The target was a STAS/SEC14 domain-containing protein from Pontibacter.

Target sequence: MKLHSDGLCELEYDAATDILTARWLQSKTSTLAELSYTMQVLLDTIRNYDIKRLLIDAHEDVEGVSDVEYVDLNVEFAKKLVQTRLQKIARLGNPNHNRENFIEALAEDLLAQPTTLVAFQNFTDERSAIQWLLHD

Starting nanobody, numbered sequentially rather than by an antibody scheme: QVKLQQSGGGLVQPGGSLRLSCAASESIESFYFTGWYRQAPGNQRELVATILRSGKKFYADSVKGRFTISRDNAKNTVYLQMNNLEPGDTAVYYCNLFRFDLDSPAARYWGQGTQVTVSS

A model of the two together, with the target as the first chain:
């Protein structure tokens, strides 16, 4: 079931698995305000549907914002994610993108802390990510 | 207010080496990550190298294998060792310290910048 679609992100929920999939789309003209808004929609969806399992598909590069802006936006996003009832987060990154590699490491370091209640893992393969999300 | 004092940089021939330093006015152990960005004319400031509080290091692909980031917590200093320099490395280099915790507002601090010029 598609819960949201804009030019930056598609949110699809599978009730059979209780997985929300957030697919970031390639965008060459996105602005910081547009990215910030779409990330807030994702957070609101997680809260309103009490999502437990999240797949973030970030294999496409997001253009239009500086490295500084993108890092800061993702840090704020991670801070808000740990305040939800999420149990597991799988992230699909693109190893050929420096900025996404840094975001991957930040997320691992931040979300793997013992004080967080969410399990986090990075993947390069969607099937492996879904299998991990479903595994107890 | 955290103050950052950069040193190093300058003019070097291709294949040469430089070491950049960034001394902070307080403990760098309080920062979530520390690192280096660079800006060439007409470009946005781009990520070069970072080191997380955990010690994990990251490099832009264009510098991987040639640059090494390190820190000395006792001296509150972050270093960038730059080897086998190329003309494409010509830019103003900025050190950056980022303070973040789940319970506090994020804060970002920049050094004054230092010019690195690689020319034959």
């Amino acid at each position: 079931m598609k819960l949201h679609s804009d030019g930056l992100c598609e949110l699809e929920y599978d009730a059979a698995t209780d997985i929300l999939t957030a697919r970031w789309l390639q965008s060459k003209t996105s602005t910081l305000a547009e990215l910030s808004y779409t990330m807030q929609v994702l957070l609101d969806t997680i809260r309103n549907y009490d999502i437990k399992r999240l797949l973030i598909d970030a294999h496409e590069d997001v253009e239009g914002v500086s490295d500084v802006e993108y890092v800061d936006l993702n840090v704020e996003f991670a801070k808000k994610l740990v305040q939800t009832r999420l149990q597991k987060i799988a992230r699909l990154g693109n190893p050929n993108h420096n900025r996404e590699n840094f975001i991957e490491a930040l997320a691992e370091d931040l979300l793997a802390q013992p004080t967080t209640l969410v399990a986090f893992q990075n993947f390069t393969d969607e099937r492996s990510a879904i299998q991990w999300l479903l595994h107890d | 207010q955290v103050k950052l004092q950069q040193s190093g940089g300058g003019l070097v021939q291709p294949g040469g080496s430089l070491r950049l330093s960034c001394a902070a006015s307080e403990s760098i152990e309080s920062f979530y990550f520390t690192g280096w960005y660079r800006q060439a004319p007409g470009n946005q400031r781009e990520l070069v190298a970072t080191i997380l509080r955990s010690g994990k290091k990251f490099y832009a692909d264009s510098v991987k294998g040639r640059f090494t980031i390190s820190r000395d917590n006792a001296k509150n200093t972050v270093y960038l060792q730059m080897n086998n320099l190329e003309p494409g490395d010509t830019a103003v280099y900025y050190c950056n310290l980022f303070r973040f915790d789940l319970d506090s507002p994020a804060a970002r601090y920049w050094g004054q910048g230092t010019q690195v010029t690689v020319s034959s």

Nothing here was measured: the structures were predicted, and every binding outcome was inferred from them.

Trial 1 took the starting nanobody as its template and made two CDR3 swaps, Phe98Tyr and Asp101Ser. Phe98 had rested on the target's Val75, while Asp101 had grazed its Lys79. Predicted binding was unchanged, and the template was kept. Tyr98 preserved the ring contact, and Ser101 added a backbone hydrogen bond to target Lys79 without evident benefit.

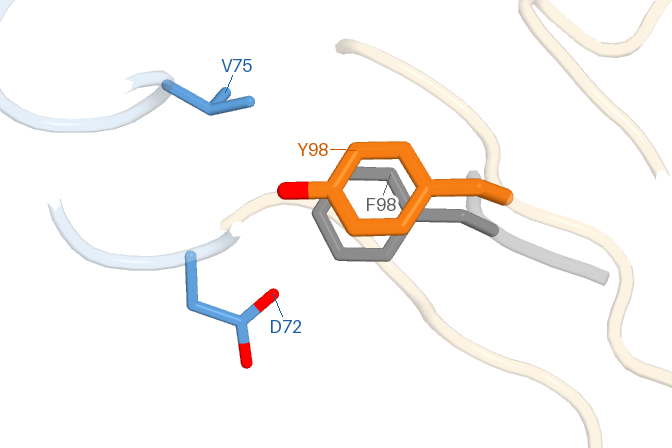
Phe98Tyr beside target Asp72 and Val75, with the old side chain gray, the new one orange and target residues blue. Only one of the repeated predictions is pictured each time, with dashes for its possible hydrogen bonds; the discussion ignores those that don't recur across predictions.

Trial 2 paired Phe98Tyr, over target Val75, with Ser54Lys in CDR2, where the serine had skimmed target Asp109. The pair was predicted to be tolerated but did not replace the template. This time Tyr98 also hydrogen-bonded to target Asp72. Lys54 only brushed target Asp109 and Gln113, so its charge apparently found no firm partner.

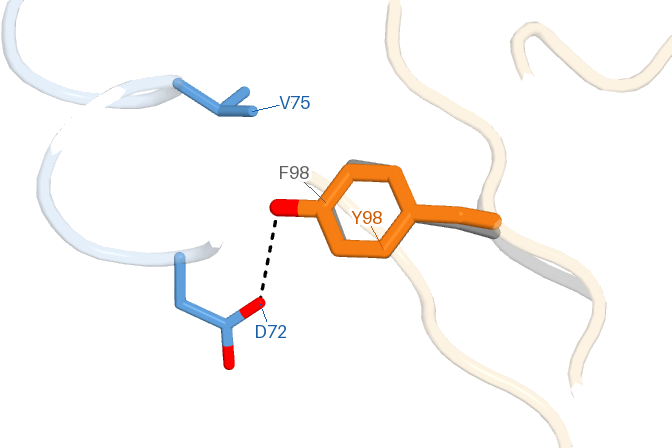
Phe98Tyr with target Asp72 and Val75.

Trial 3 combined Phe98Leu, Phe100Asp and Arg108Phe in CDR3. Both phenylalanines had covered target Val75, with Phe100 also reaching Lys79 and Leu110, while Arg108 had lain against target Val68 and formed a salt bridge with Asp72. The variant ranked level with the template and was set aside. Leu98 held target Val75, Asp100 paired with Lys79, and Phe108 leaned on Val71 and Asp72. Trading one salt bridge for another may have evened things out.

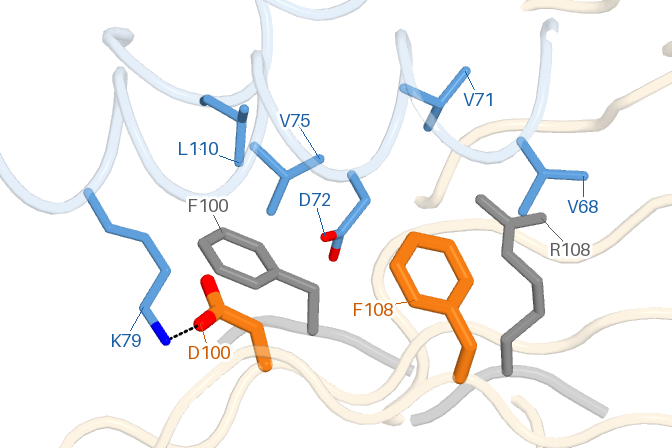
Arg108Phe and Phe100Asp among target Val68, Val71, Asp72 and Lys79.

Trial 4 introduced Phe58Asn in CDR2 with Leu102Trp and Arg108Ser in CDR3. Phe58 had contacted target Phe102 and Ala105, Leu102 had met target Lys79 and Val82, and Arg108 had engaged target Val68 and Asp72. Predicted binding was improved, and this variant became the template. Trp102 kept the leucine's partners, extended to target Leu110 and Thr116, and hydrogen-bonded to Gln113. Binder Ala106 gained a backbone hydrogen bond to target Glu76, while Asn58 and Ser108 made little contact. The indole's broad face and polar NH offered a plausible explanation, although no swap was tested alone.

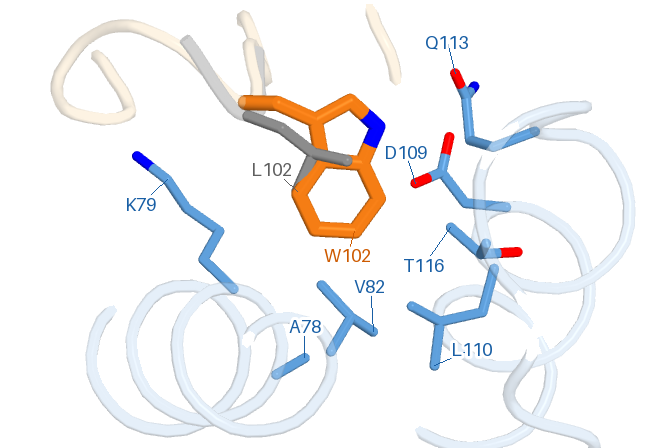
Leu102Trp among target Lys79, Val82, Leu110, Gln113 and Thr116.

Trial 5 tested Phe33Arg in CDR1 and Tyr59Arg in CDR2. Phe33 had sat against target Val71 and Phe102, whereas Tyr59 had hardly reached target Asn98. The swaps were predicted to be severely damaging and were dropped. The nanobody could no longer be placed reliably on the target. Putting a charge against a hydrophobic patch was a likely cause, though Arg59 could have contributed.

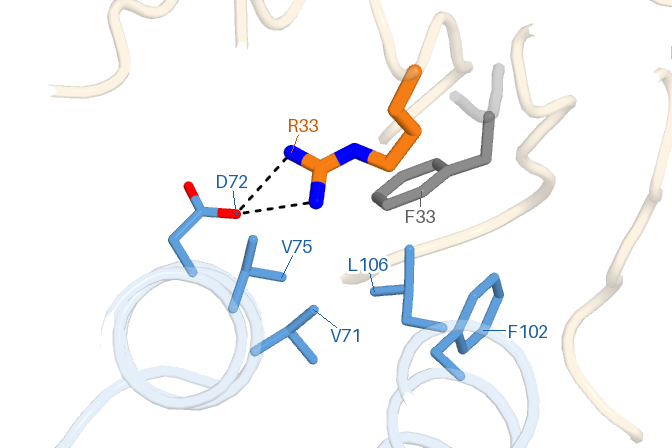
Phe33Arg facing target Val71, Phe102 and Leu106.

Trial 6 made the adjacent CDR3 swaps Pro105Ser and Ala106Ser. Pro105 had lightly touched target Glu76 and Lys79, and Ala106 had bonded to that glutamate through its backbone. Affinity was expected to stay about the same, so the template stood. Ser105 remained peripheral, and Ser106 added a hydrogen bond to target Glu76, perhaps worth little in competition with water.

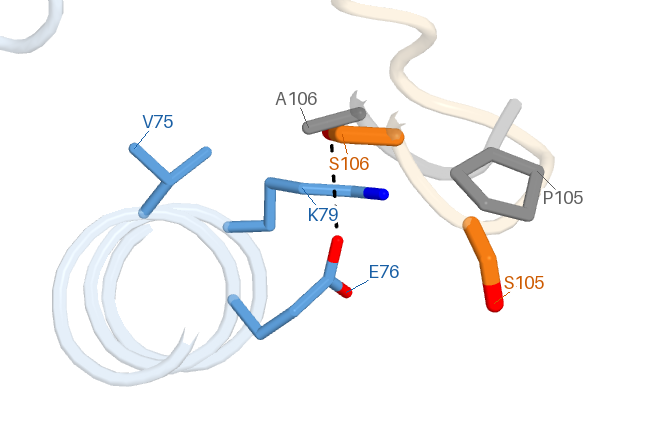
Ala106Ser and Pro105Ser near target Val75, Glu76 and Lys79.

Trial 7 put Phe100Met and Pro105Tyr into CDR3. Phe100 had pressed on target Val75 and Lys79, with Pro105 at the fringe of Glu76 and Lys79. The variant ranked far lower and was discarded. Met100 now met target Val71 and Leu106, and Tyr105 met Asp72. In CDR1, Tyr32 lost its hydrogen bond and Phe33 left target Val71. These altered partners suggested that losing the aromatic ring, the rigid proline or both had shifted the binder.

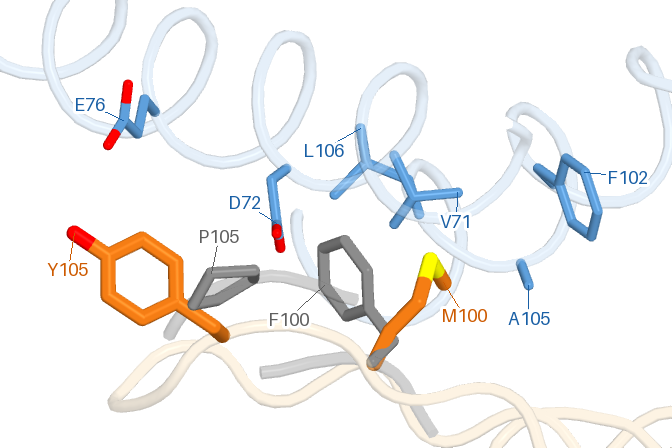
Phe100Met and Pro105Tyr near target Val71, Asp72 and Leu106, with the old binder laid onto the new pose.

Trial 8 tried Phe98Trp and Ser108Lys in CDR3. Phe98 had covered target Val71 and Val75, and Ser108 had just reached Asp72. Both swaps were predicted to be tolerated together, and neither was carried forward. Trp98 kept the valines and spread onto target Asp72, with which Lys108 formed a salt bridge. Binder Trp102 lost target Leu110, possibly offsetting these gains.

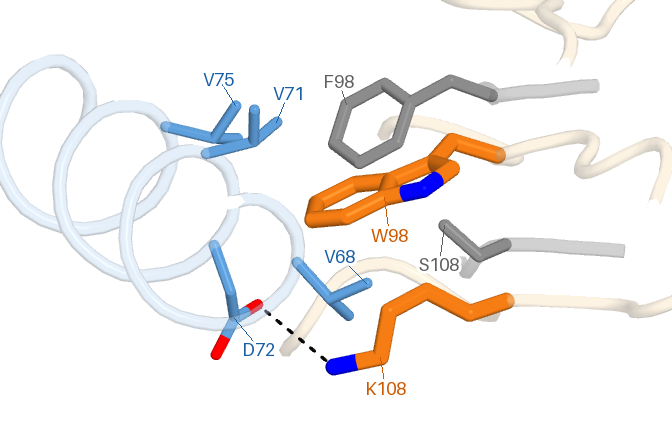
Phe98Trp and Ser108Lys with target Val71, Asp72 and Val75.

Trial 9 joined Tyr32Asn in CDR1 to Tyr59Trp in CDR2. Tyr32 had lain on target Leu106 and Asp109, hydrogen-bonding to the Leu106 backbone, and Tyr59 had grazed target Asn98. Predicted binding was unchanged, as was the template. Asn32 contacted target Leu110, and Trp59 made a backbone hydrogen bond to Asn98. Binder Leu52 gained target Leu106 while Trp102 lost Leu110. The ring at position 32 thus seemed dispensable.

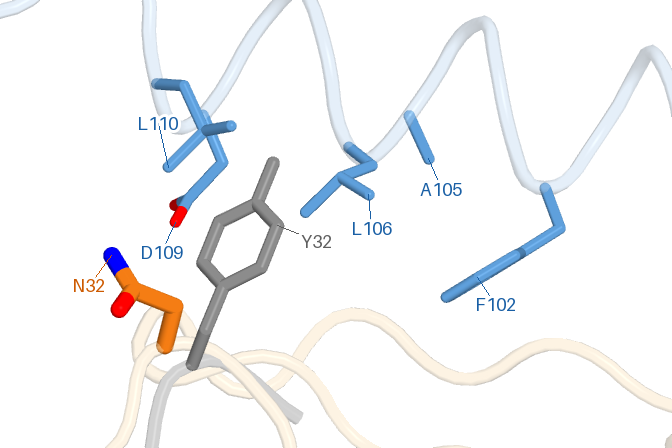
Tyr32Asn beside target Leu106, Asp109 and Leu110.

Trial 10 combined Tyr32Leu with Arg53Ser in CDR2. Tyr32 had engaged target Leu106 and Asp109, whereas Arg53 had lacked a consistent partner. The pair was computed to be favorable and entered the template. Leu32 settled against target Leu106 and Leu110, and Ser53 brushed Asp109. Binder Leu52 again gained target Leu106 and Trp102 lost Leu110, a trade that had brought no gain in trial 9. An aliphatic side chain plausibly suited the target's leucines, but removing the arginine may also have mattered.

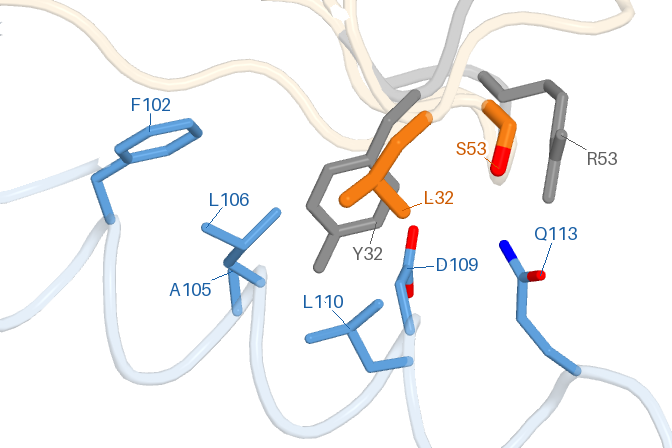
Tyr32Leu and Arg53Ser near target Leu106, Asp109 and Leu110.

Trial 11 applied Leu32Val and Phe98Tyr. Leu32 had touched target Leu106 and Leu110, and Phe98 had touched target Val71 and Val75. The variant ranked alongside the template, which was retained. All those contacts survived, suggesting that valine was large enough. Tyr98 hydrogen-bonded to target Asp72, once more with no apparent advantage.

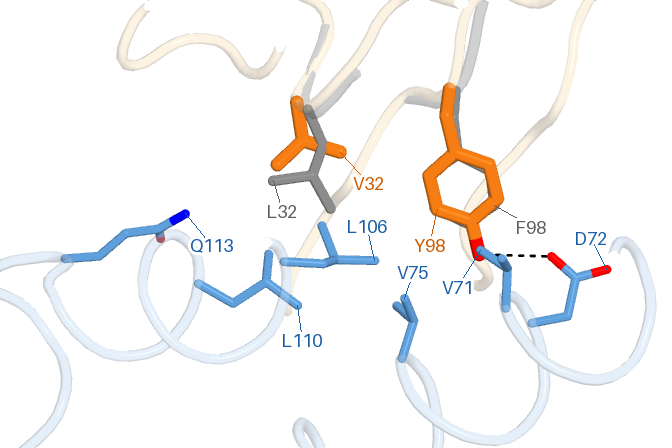
Phe98Tyr and Leu32Val with target Asp72, Val75, Leu106 and Leu110.

Trial 12 brought together Phe33Leu, Phe98Leu and Ala106Tyr. Phe33 had spanned target Val71, Phe102 and Leu106, Phe98 had covered target Val71 and Val75, and the Ala106 backbone had bonded to target Glu76. The set was computed to be neutral and was not adopted. Both leucines made only faint contact, but Tyr106 lay along target Asp72, Val75 and Glu76 and hydrogen-bonded to Asp72. The new ring may have compensated for those removed.

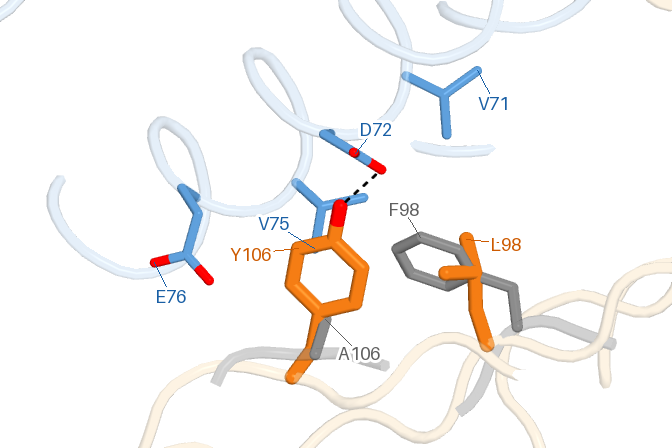
Ala106Tyr and Phe98Leu against target Val71, Asp72, Val75 and Glu76.

Trial 13 made Leu52Tyr and Ser53Arg in CDR2. Leu52 had nestled among target Phe102, Ala105, Leu106 and Asp109, with Ser53 just touching Asp109. The swaps were expected to reduce affinity sharply and were rejected. Tyr52 hydrogen-bonded to the backbone of target Phe102 but lost Leu106 and Asp109, and binder Thr50 came off Phe102. Arg53 formed a salt bridge with target Asp109. The bulkier tyrosine probably disturbed a close fit that the new polar bonds could not replace.

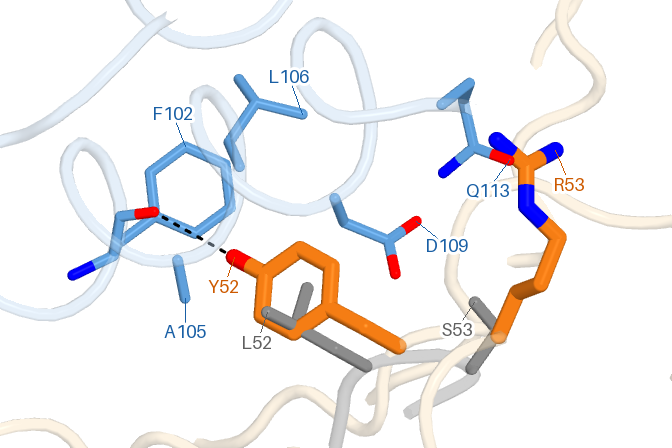
Leu52Tyr and Ser53Arg beside target Phe102, Ala105, Leu106 and Asp109.

Trial 14 comprised Leu32Gly, Asp101Phe and Ser104Gly. Leu32 had rested on target Leu106 and Leu110, and the backbones of Asp101 and Ser104 in CDR3 had hydrogen-bonded to target Lys79. Predicted binding was greatly reduced, and the template stayed. No dependable binding geometry emerged, so contacts could not explain the result. The glycines may have loosened both loops while removing a hydrophobic contact.

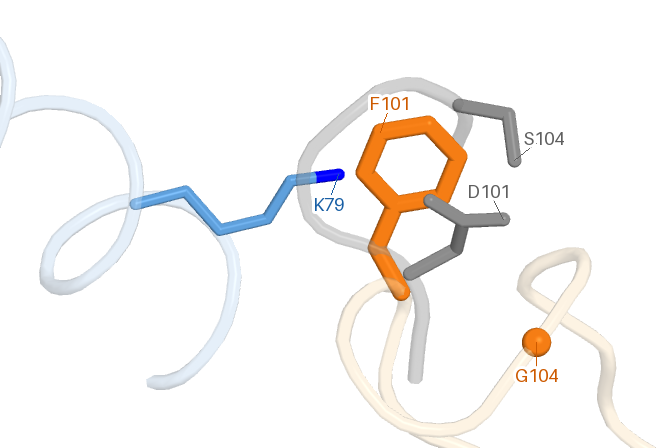
Asp101Phe and Ser104Gly near target Lys79, with the variant laid onto the template's pose.

Trial 15 tested Phe33Val, Thr50Val and Asp101Trp, one in each CDR. Phe33 had contacted target Val71, Phe102 and Leu106, Thr50 had shared Phe102, and Asp101 had bonded to target Lys79. Computed to be highly unfavorable, the set was dropped. The binder's placement became uncertain. Valine may have been too short at position 33, although this trial and the previous one also shared a bulky aromatic at 101.

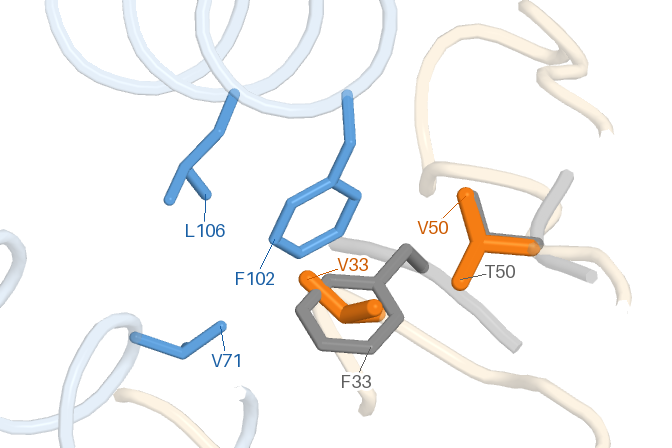
Phe33Val and Thr50Val facing target Val71, Phe102 and Leu106.

Trial 16 placed Leu52Met and Asn58Lys in CDR2. Both original residues had touched target Phe102, and Leu52 had also met Ala105, Leu106 and Asp109. This variant ranked much lower and was not kept. Met52 lost target Phe102, while Lys58 lay across Phe102 and Ala105. Binder Leu32 and Lys56 lost target Leu110 and Ala105, respectively, although Ser53 and Trp102 gained contacts. The mixed picture gave no clear cause, but flexible methionine may have fitted less snugly than branched leucine.

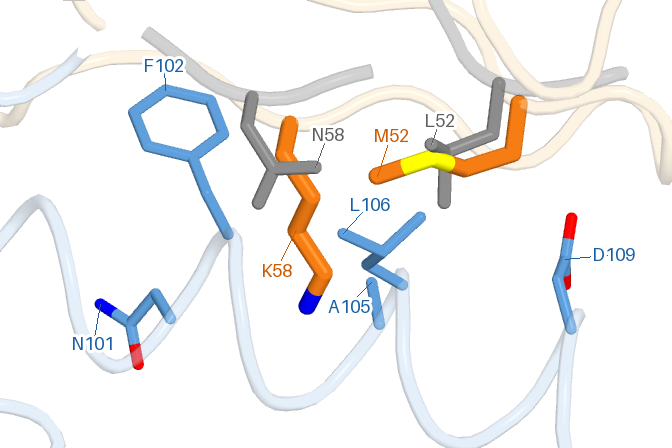
Leu52Met and Asn58Lys along target Phe102, Ala105, Leu106 and Asp109.

Trial 17 paired Leu32Ile with Pro105Ala. Leu32 had leaned on target Leu106 and Leu110, and Pro105 had skimmed target Glu76 and Lys79. The pair was predicted to be strongly damaging and was discarded. Ile32 only grazed the target's leucines and Gln113, Ala105 stayed marginal, and binder Phe33 lost target Val71. Isoleucine's shape or a more flexible CDR3 might have been responsible, but Val32 and Ser105 had each been tolerated, so neither branching near the backbone nor proline loss was a sufficient explanation.

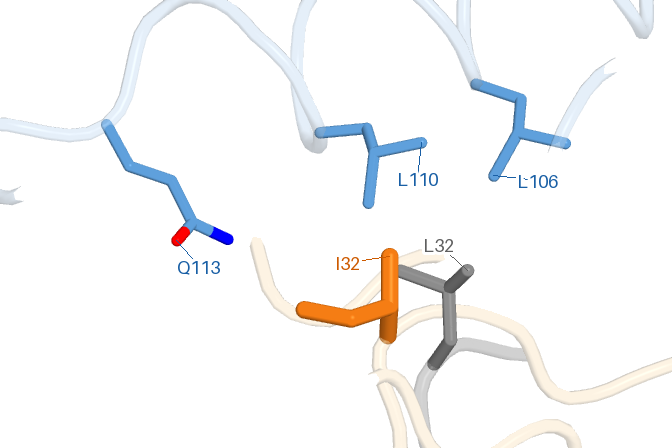
Leu32Ile beside target Leu106, Leu110 and Gln113.

The best design overall was the template from trial 10, carrying Tyr32Leu, Arg53Ser, Phe58Asn, Leu102Trp and Arg108Ser. It ranked far higher than the starting nanobody, and its interface was predicted with confidence.

Final sequence: QVKLQQSGGGLVQPGGSLRLSCAASESIESFLFTGWYRQAPGNQRELVATILSSGKKNYADSVKGRFTISRDNAKNTVYLQMNNLEPGDTAVYYCNLFRFDWDSPAASYWGQGTQVTVSS

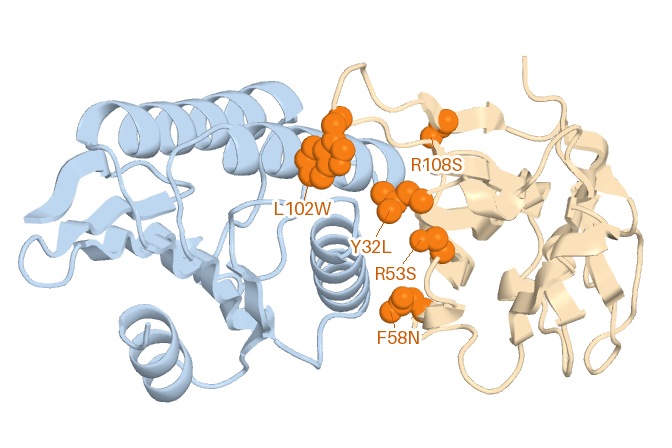
The whole final complex, with the target pale blue, the binder pale orange and side chains that differ from the start as orange spheres.

Taken together, the predictions favored closely fitted hydrophobic side chains on the target's helices. Binder Leu32, Phe33 and Leu52 covered the patch formed by target Val71, Phe102, Leu106 and Leu110. In CDR3, Phe98 and Phe100 covered target Val75, and the large Trp102 reached Lys79, Val82 and Thr116. Framework residues Tyr37, Gln44, Arg45, Leu47 and Trp110, never varied, held target Ser66 to Val68. Polar support came from CDR3 backbone bonds to target Glu76 and Lys79, and from binder Ser54 and Lys56 pairing with target Asp109 and Glu108.

The predictions favored designs with small polar residues at binder positions 53, 58 and 108, and allowed several aromatics or leucine at 98, while extra hydrogen bonds or salt bridges to target Asp72 brought no evident gain. They argued against combinations containing arginine or valine at binder position 33, tyrosine or methionine at 52, glycine or isoleucine at 32, methionine at 100, or a large aromatic at 101. Because swaps always came in groups, each single-position preference remained an inference.